Mutating a nanobody against a DUF3052 domain-containing protein

A methionine on a nonpolar stretch of strand, near helices bearing charged side chains, was the most distinctive residue of the site on this target, a DUF3052 domain-containing protein from a Candidatus Saccharibacteria bacterium. All structures and binding outcomes here came from modeling the complex, and none was measured.

Target sequence: MARYSDKSLVNKLGLKTDMTSMFLHAPDEYYEALGIPVQLSDVKQYEFMHAFFTDKSRMAKEAPILVRNLADKGMLWISWPKKSAQKIVPSDITEQDLRDIFLPLGVVDIKVCAVTDVWSGLKFTWRKK

Starting nanobody sequence: QVQLVESGGGSVQAGGSLRLSCAASGSISSFGALGWFRQAPGKEREGVAALNQENGKAYYANSVKGRFTVSLDNAKNTVYLQMNSLKPEDTALYYCAASDLYSDPRNPFGLFDYWGQGTQVTVSA

Modelled complex:
């Protein structure tokens, strides 16, 4: 049983309170589960990024922006709707689409997990030289 | 290559008003977000106002809420910052900025990639 108020999600994602973090297109229940504060002034590169997509074309357009703002040892989580949730959150994205879009940008996928009952997540980091 | 050029800065007494303008060389309708940032001497640059172009929502720093208004004129390809009830603490170099991404409520000032050179605003007591 997944619990959004449970610290197990924070541990799965590797999110720590002292990280510079960026969130994009996240559902409200994700923010409520993690207790993420509003960040009003942040122009640094990000140690933790998590973006949610339902549209493949939009993901392809935005991916380079996310990657170039990822810190050297940063974690980039990309989420898309589970196949089981298609009636709730329709999407044209597959897991392979994430790899097709993000791997050419110089990152590699290292972990997959369920983020919520609706959303899967795939973790990317910089490819080693 | 997009260029952003600010204007309208200057010196004003506390309680006064100024309107900053930002002209873009390319179409501002192509950006996901437009914003204003400021940097006072010896301080980090901070977000002041951001406008999400997908839904038209504006986000403001707590220190300027109710006093500053960001707005857009697509016909003039210009974004504005109306600054009312100015305080000496508002003294700073003000930058226009743009992002290809839409602003997010938790990070309204993140991921801005395009920047102007800045216009000085000085508020005297």
């Amino acid at each position: 049983m997944a619990r959004y108020s449970d610290k197990s999600l924070v541990n799965k994602l590797g999110l720590k309170t002292d990280m510079t973090s960026m969130f994009l297109h996240a559902p409200d229940e994700y923010y409520e589960a993690l207790g993420i504060p509003v960040q009003l002034s942040d122009v640094k590169q990000y140690e933790f990024m998590h973006a949610f997509f339902t549209d493949k074309s939009r993901m392809a357009k935005e991916a380079p922006i996310l990657v170039r703002n990822l810190a050297d040892k940063g974690m980039l989580w990309i989420s898309w709707p589970k196949k089981s949730a298609q009636k709730i959150v329709p999407s044209d994205i597959t897991e392979q689409d994430l790899r097709d879009i993000f791997l050419p940008l110089g990152v590699v996928d290292i972990k997959v997990c369920a983020v919520t009952d609706v959303w899967s997540g795939l973790k990317f980091t910089w490819r080693k030289k | 290559q997009v260029q952003l050029v600010e204007s309208g800065g200057g010196s004003v007494q506390a309680g006064g008003s100024l309107r900053l303008s930002c002209a873009a060389s390319g179409s501002i309708s192509s950006f996901g977000a437009l914003g204003w940032f400021r940097q006072a001497p010896g301080k980090e640059r901070e977000g002041v106002a951001a406008l999400n172009q997908e839904n038209g929502k504006a986000y403001y720093a707590n220190s300027v809420k109710g006093r500053f208004t960001v707005s857009l004129d697509n016909a003039k390809n210009t974004v504005y910052l109306q600054m009312n009830s100015l305080k000496p603490e508002d003294t700073a170099l003000y930058y226009c900025a743009a992002s290809d991404l839409y602003s997010d409520p938790r990070n309204p000032f993140g991921l801005f990639d395009y920047w102007g050179q800045g216009t000085q605003v000085t508020v005297s007591a």

Residues were numbered sequentially along each chain, without an antibody scheme. The starting binder met the target mostly through its CDR3 loop. Every mutation was made in the binder, and each design was compared with the parent sequence, the best one up to that point.

Design 1. With Asp104→Lys + Asn107→Glu + Asp113→Ser, the binder was predicted to fall far short of the parent sequence. No reliable pose emerged. Among these CDR3 residues, Asp104 had hydrogen-bonded to the target's Tyr31 and His25 backbone, Asn107 to its Ser21 and Phe23 backbone, and Asp113 had paired with its Arg68. Reversing one charge and adding another beside the target's backbone plausibly disrupted these bonds.

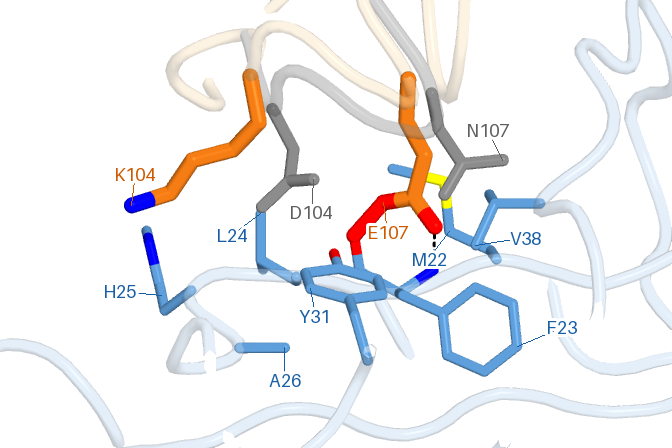
Asn107→Glu and Asp104→Lys near the target's Phe23, His25 and Tyr31, with old side chains gray, new ones orange and target residues blue. Only one of the repeated predictions is pictured each time, with dashes for its possible hydrogen bonds; the description keeps to bonds found in a majority of the models.

Design 2. Carrying Tyr102→His + Leu111→Arg, the binder was expected to lose much of its affinity. The model could not place it with confidence. In CDR3, Tyr102 had rested against the target's Arg58, and Leu111 against its Met22, Tyr46 and Asn69. A long, charged arginine probably suited that largely nonpolar patch poorly, although the histidine may also have contributed.

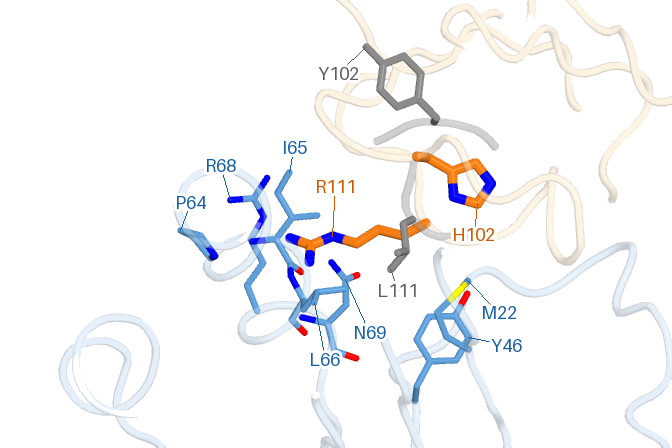
Leu111→Arg and Tyr102→His laid onto the parent's pose, with the target's Met22, Tyr46 and Asn69.

Design 3. Leu101→Glu + Tyr102→Trp + Asp113→Tyr made the binder bind far worse in the prediction. Its position on the target was unresolved. Leu101, in CDR3, had sat among the target's Leu24, Glu62 and Ile65, where a glutamate would face two hydrophobic side chains and a like charge. That seemed a likely cost, but the two new aromatic residues could not be cleared of blame.

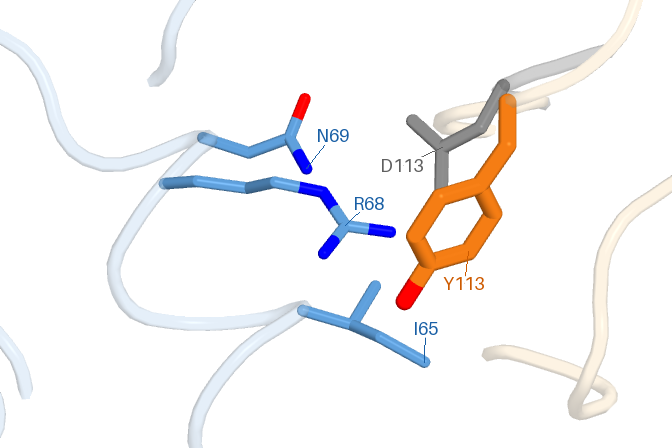
Asp113→Tyr laid onto the parent's pose, beside the target's Ile65, Arg68 and Asn69.

Design 4. Glu54→Trp + Phe109→Val + Leu111→Asn was assessed, and the modeled binder badly underperformed the parent sequence. There was no dependable pose to inspect. Tryptophan could not supply the salt bridge from CDR2 Glu54 to the target's Arg58. In CDR3, valine offered less surface than Phe109 had laid on the target's Leu40, and asparagine made position 111 polar. Any of these could have mattered.

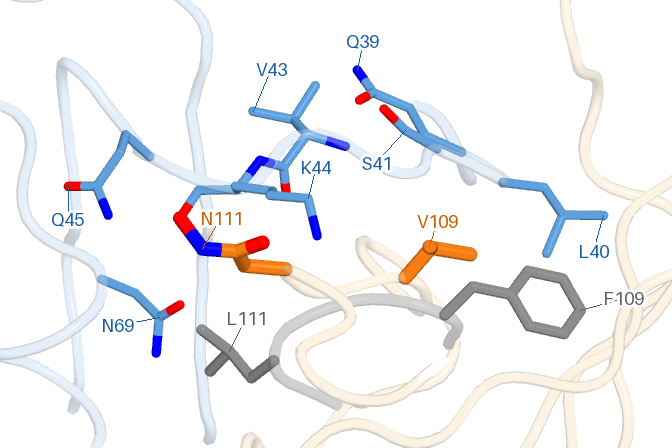
Leu111→Asn and Phe109→Val near the target's Gln39, Leu40 and Asn69.

Design 5. With Leu101→Val + Tyr102→Leu + Asp113→Gln, predicted affinity rose. Val101 kept the contacts with the target's Leu24, Glu62 and Ile65, while Leu102 touched its His25 as well as Arg58. Gln113 traded the salt bridge to the target's Arg68 for packing on Ile65, and binder Leu111 lost the target's Tyr46. A better fit along the helical face may have outweighed those losses. This became the parent sequence.

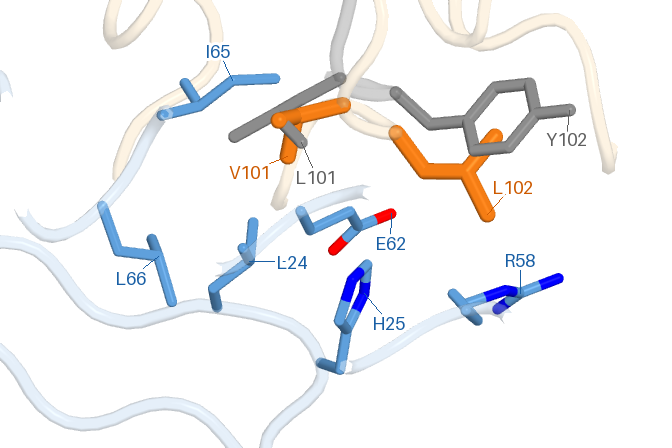
Leu101→Val and Tyr102→Leu with the target's Leu24, His25, Arg58, Glu62 and Ile65.

Design 6. Asn107→Glu + Phe109→Met left the binder with far weaker computed binding. No convincing complex formed. Asn107 had hydrogen-bonded to the target's Gln39 and to the backbone of its Ser21 and Phe23. An amide can both donate and accept hydrogen bonds, whereas a charged glutamate only accepts, which could explain this result and Design 1. Losing the Phe109 ring from the target's Leu40 was another possible cause.

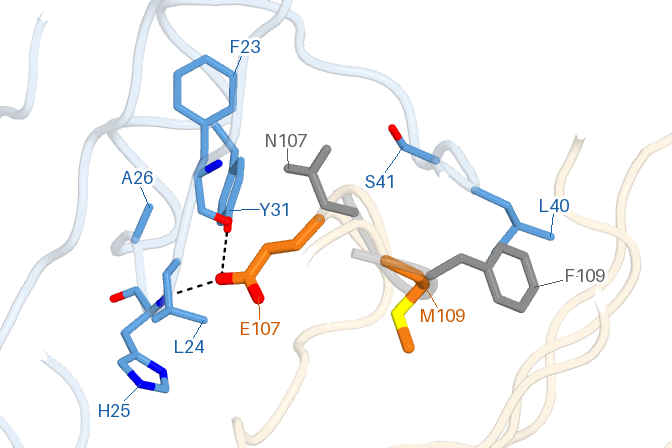
Asn107→Glu and Phe109→Met near the target's Phe23, Tyr31 and Leu40.

Design 7. The binder bearing Phe109→His + Leu111→Asn + Gln113→Phe was predicted to trail the parent sequence by a wide margin. Its pose was uncertain. Phe109 had covered the target's Leu40, Leu111 its Met22, Leu24 and Asn69, and Gln113 its Ile65. Making the first two polar probably weakened hydrophobic packing, though the effect of the bulkier Phe113 could not be separated.

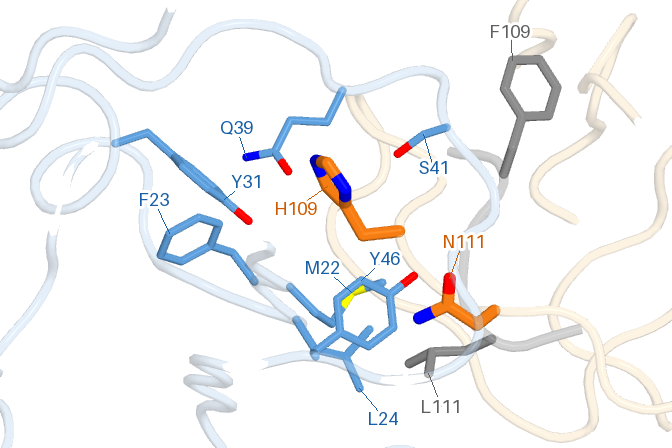
Leu111→Asn and Phe109→His laid onto the parent's pose, near the target's Met22, Leu24 and Gln39.

Design 8. Given Gly32→Asp + Gly110→Ile, the binder's modeled affinity rose sharply. Gly32 in CDR1 had made no lasting contact, whereas Asp32 formed salt bridges with the target's Arg58 and Lys61. In CDR3, Gly110 had only grazed the target's Met22 and Tyr46, and Ile110 packed against Met22. Binder Arg106 also left the target's Ile36 and paired with its Asp28, while the Leu102 backbone bonded to the target's Glu62. Both new side chains complemented their surroundings, so either or both could have produced the gain. This became the parent sequence.

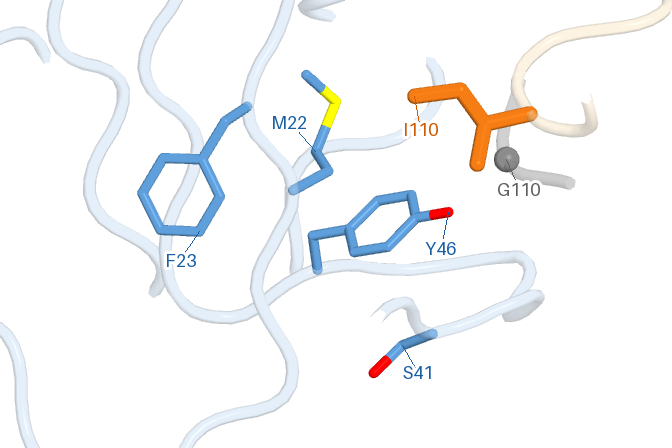
Gly110→Ile beside the target's Met22, Phe23 and Tyr46.

Design 9. Asp32→Tyr + Leu102→Ile made predicted binding much worse. Tyr32 hydrogen-bonded to and leaned on the target's Lys61, but both of its predecessor's salt bridges were gone. Ile102 only brushed the target's Arg58 and Glu62, where leucine had packed and made a backbone bond. Binder Glu54 paired with the target's Arg58, apparently without compensating.

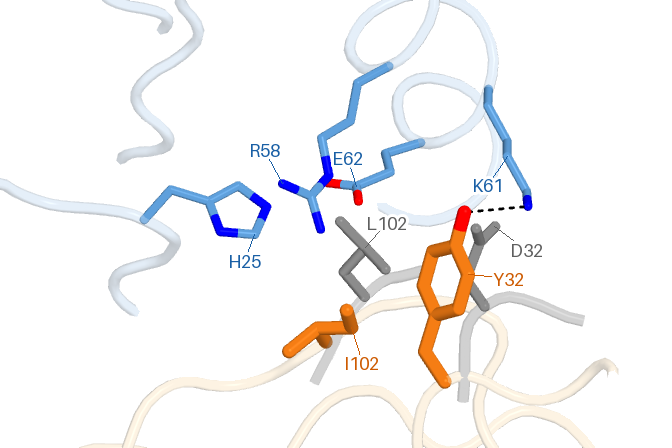
Leu102→Ile and Asp32→Tyr with the target's His25, Arg58, Lys61 and Glu62.

Design 10. Asp100→Ser + Asp104→Ala was assessed, and the binder was computed to underperform the parent sequence. In CDR3, Asp100 had lain against the target's Lys61, which the shorter serine scarcely reached. Ala104 could not replace the aspartate's hydrogen bond to the target's His25 backbone and made no stable contact. Both losses plausibly contributed.

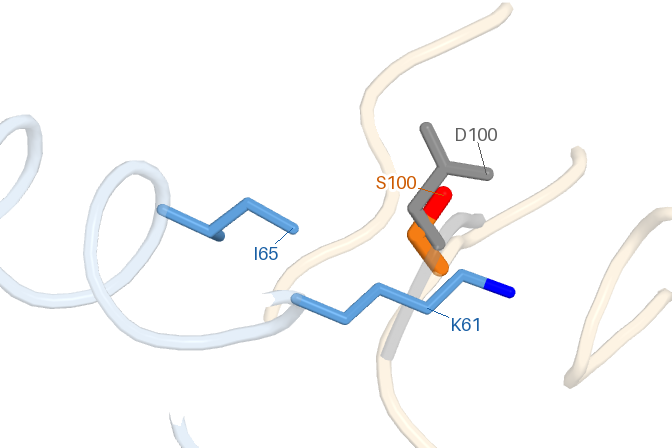
Asp100→Ser near the target's Lys61 and Ile65.

Design 11. With Asp32→Val + Asp104→Glu, expected affinity fell steeply. Val32 made no lasting contact, leaving the target's Arg58 and Lys61 without their acidic partner at this position. The longer Glu104 packed on and hydrogen-bonded to the target's His25 in place of the earlier backbone bond, and binder Leu102 lost its bond to the target's Glu62. The missing salt bridges seemed the likeliest cause.

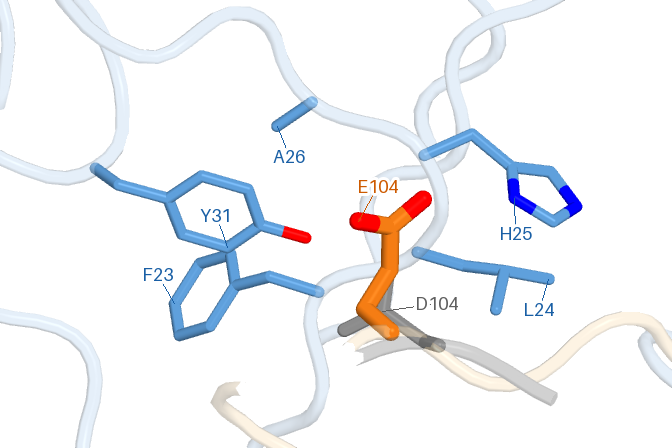
Asp104→Glu near the target's Leu24, His25 and Tyr31.

Design 12. Val101→Ile + Ser103→Leu made the binder bind better in the model. Ile101 touched the same target residues as valine: Leu24, Glu62 and Ile65. Position 103, also in CDR3, had no stable contact before or after. Binder Asn107 gained a bond to the target's Gln39 backbone, while Leu111 lost the target's Ile65. The contacts did not clearly explain the improvement. This became the parent sequence.

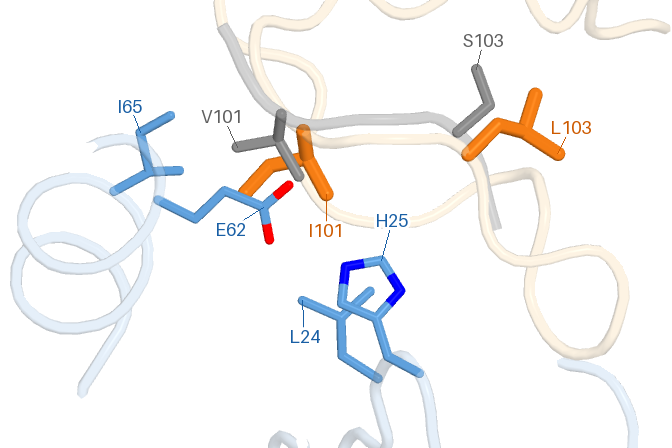
Val101→Ile and Ser103→Leu near the target's Leu24, His25, Glu62 and Ile65.

Design 13. The binder with Ile28→Leu + Phe112→Tyr was predicted to perform about like the parent sequence. Neither position 28 in CDR1 nor position 112 in CDR3 engaged the target consistently, with either residue. Conservative mutations at such positions probably altered little, and they were not carried forward.

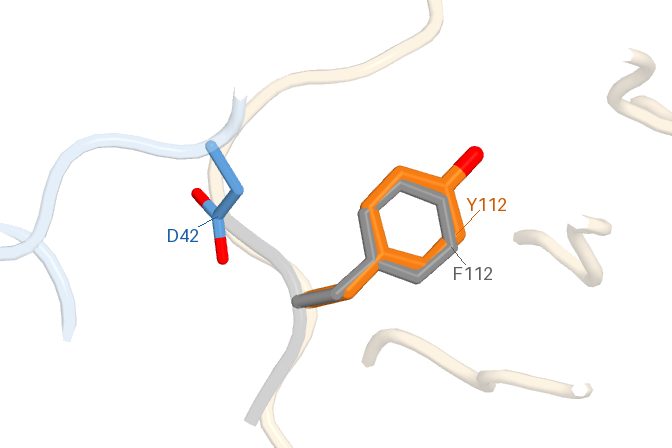
Phe112→Tyr with the target's Asp42.

Design 14. Carrying Asp32→Val + Asn107→His + Ile110→Pro, the binder showed a large drop in computed affinity. Val32 merely grazed the target's Lys61. His107 packed on the target's Tyr31, Val38 and Leu40 instead of bonding to its Phe23 and Gln39 backbone. Pro110 hardly touched the target, where isoleucine had covered Met22, Leu24 and Gln39. Charge pairing, hydrogen bonding and packing all suffered, so no single cause stood out.

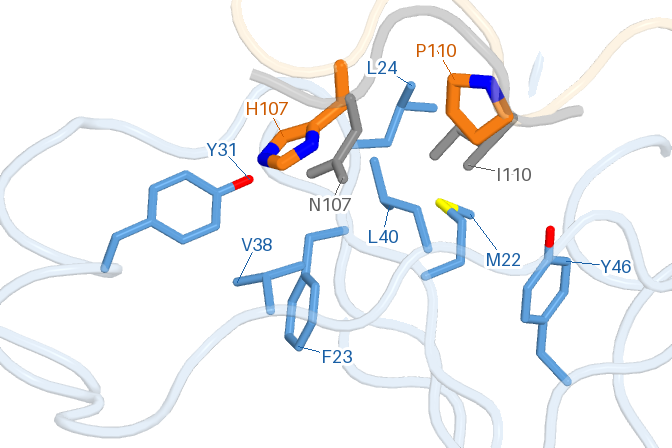
Asn107→His and Ile110→Pro among the target's Met22, Phe23, Tyr31, Val38 and Leu40.

Design 15. Asp32→Gly + Ile101→Leu made the binder far weaker in predicted binding. Leu101 retained the target's Leu24, Glu62 and Ile65, but Gly32 gave up both salt bridges. Hydrogen bonds from binder Gly47, Asp104 and Asn107 to the target's Leu40, Tyr31 and Gln39, respectively, also disappeared. Since position 101 kept its partners, the missing aspartate was the stronger suspect.

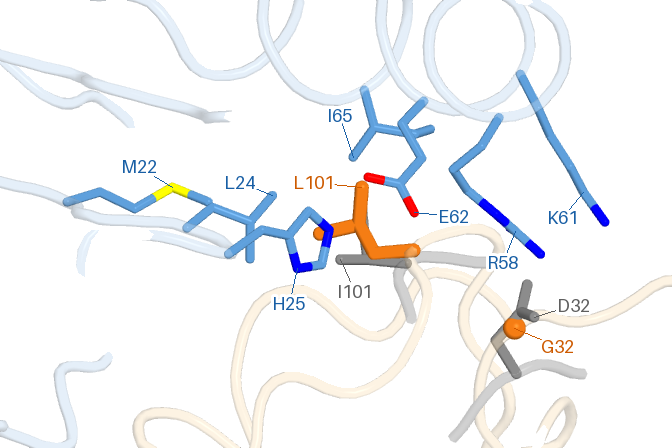
Ile101→Leu and Asp32→Gly with the target's Leu24, Arg58, Lys61, Glu62 and Ile65.

Design 16. Asp32→Leu + Arg106→Asp + Phe109→Tyr was assessed, and the modeled binder fell well behind the parent sequence. It had no trustworthy pose. Arg106 in CDR3 had paired with the target's Asp28 and rested on its Tyr31, so an aspartate there would likely be repelled. Leu32 lacked the charge for salt bridges, and Tyr109 added a hydroxyl to the ring that had packed on the target's Leu40.

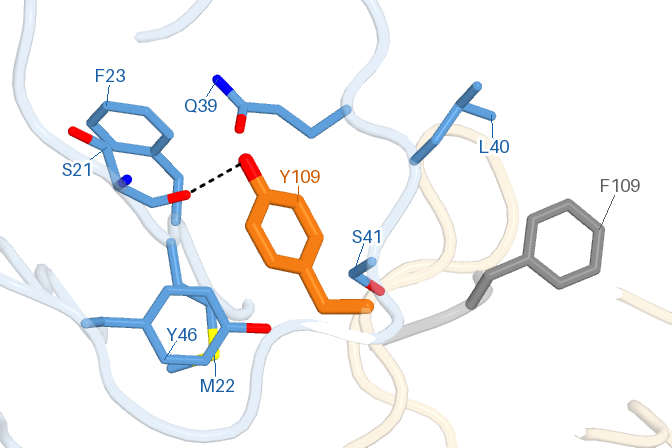
Phe109→Tyr near the target's Met22, Gln39 and Leu40.

Design 17. With Ile28→Leu + Ile101→Val, predicted affinity held roughly steady. Position 28 again made no lasting contact, and Val101 kept the target's Leu24, Glu62 and Ile65. Binder Gly47, Asp104 and Ile110 lost contacts with the target's Leu40, Tyr31 and Met22, respectively, at no evident cost. This suggested that isoleucine alone did not account for the gain in Design 12. The parent sequence was retained.

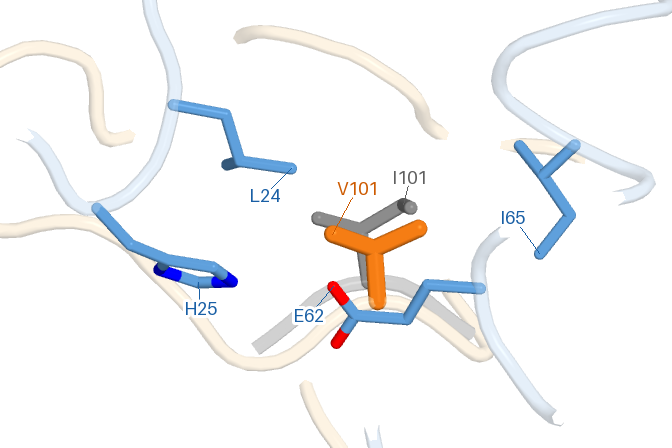
Ile101→Val with the target's Leu24, His25, Glu62 and Ile65.

Design 12 was the best overall, with a confidently modeled interface and far better predicted binding than the start. It carried Gly32→Asp + Leu101→Ile + Tyr102→Leu + Ser103→Leu + Gly110→Ile + Asp113→Gln.

Final nanobody sequence: QVQLVESGGGSVQAGGSLRLSCAASGSISSFDALGWFRQAPGKEREGVAALNQENGKAYYANSVKGRFTVSLDNAKNTVYLQMNSLKPEDTALYYCAASDILLDPRNPFILFQYWGQGTQVTVSA

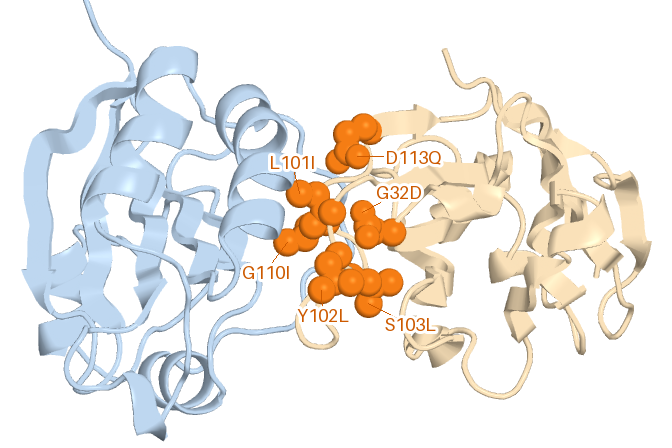
The whole final complex, with the target pale blue, the binder pale orange and side chains that differ from the start as orange spheres.

Because mutations always came in groups, the preferences of single positions remained inferences. The predictions favored an aspartate at binder position 32, facing the target's Arg58 and Lys61; every design that removed it fared far worse. They also favored a hydrophobic CDR3 surface: Ile or Val at 101 against the target's Leu24 and Ile65, Leu102 against Arg58, Phe109 on Leu40, and Ile110 and Leu111 over Met22.

Around that surface, the favored binder kept Asp104 bonded to the target's His25 backbone and Tyr31, Arg106 paired with its Asp28, and Asn107 bonded to its Phe23 and Gln39 backbone. Binder Gln113 lay on the target's Ile65, and framework Phe37, Arg45 and Trp115 met its Asp42. The predictions argued against polar or charged replacements at 101, 109 and 111, charge reversals at 104 and 106, and replacing the small amide at 107.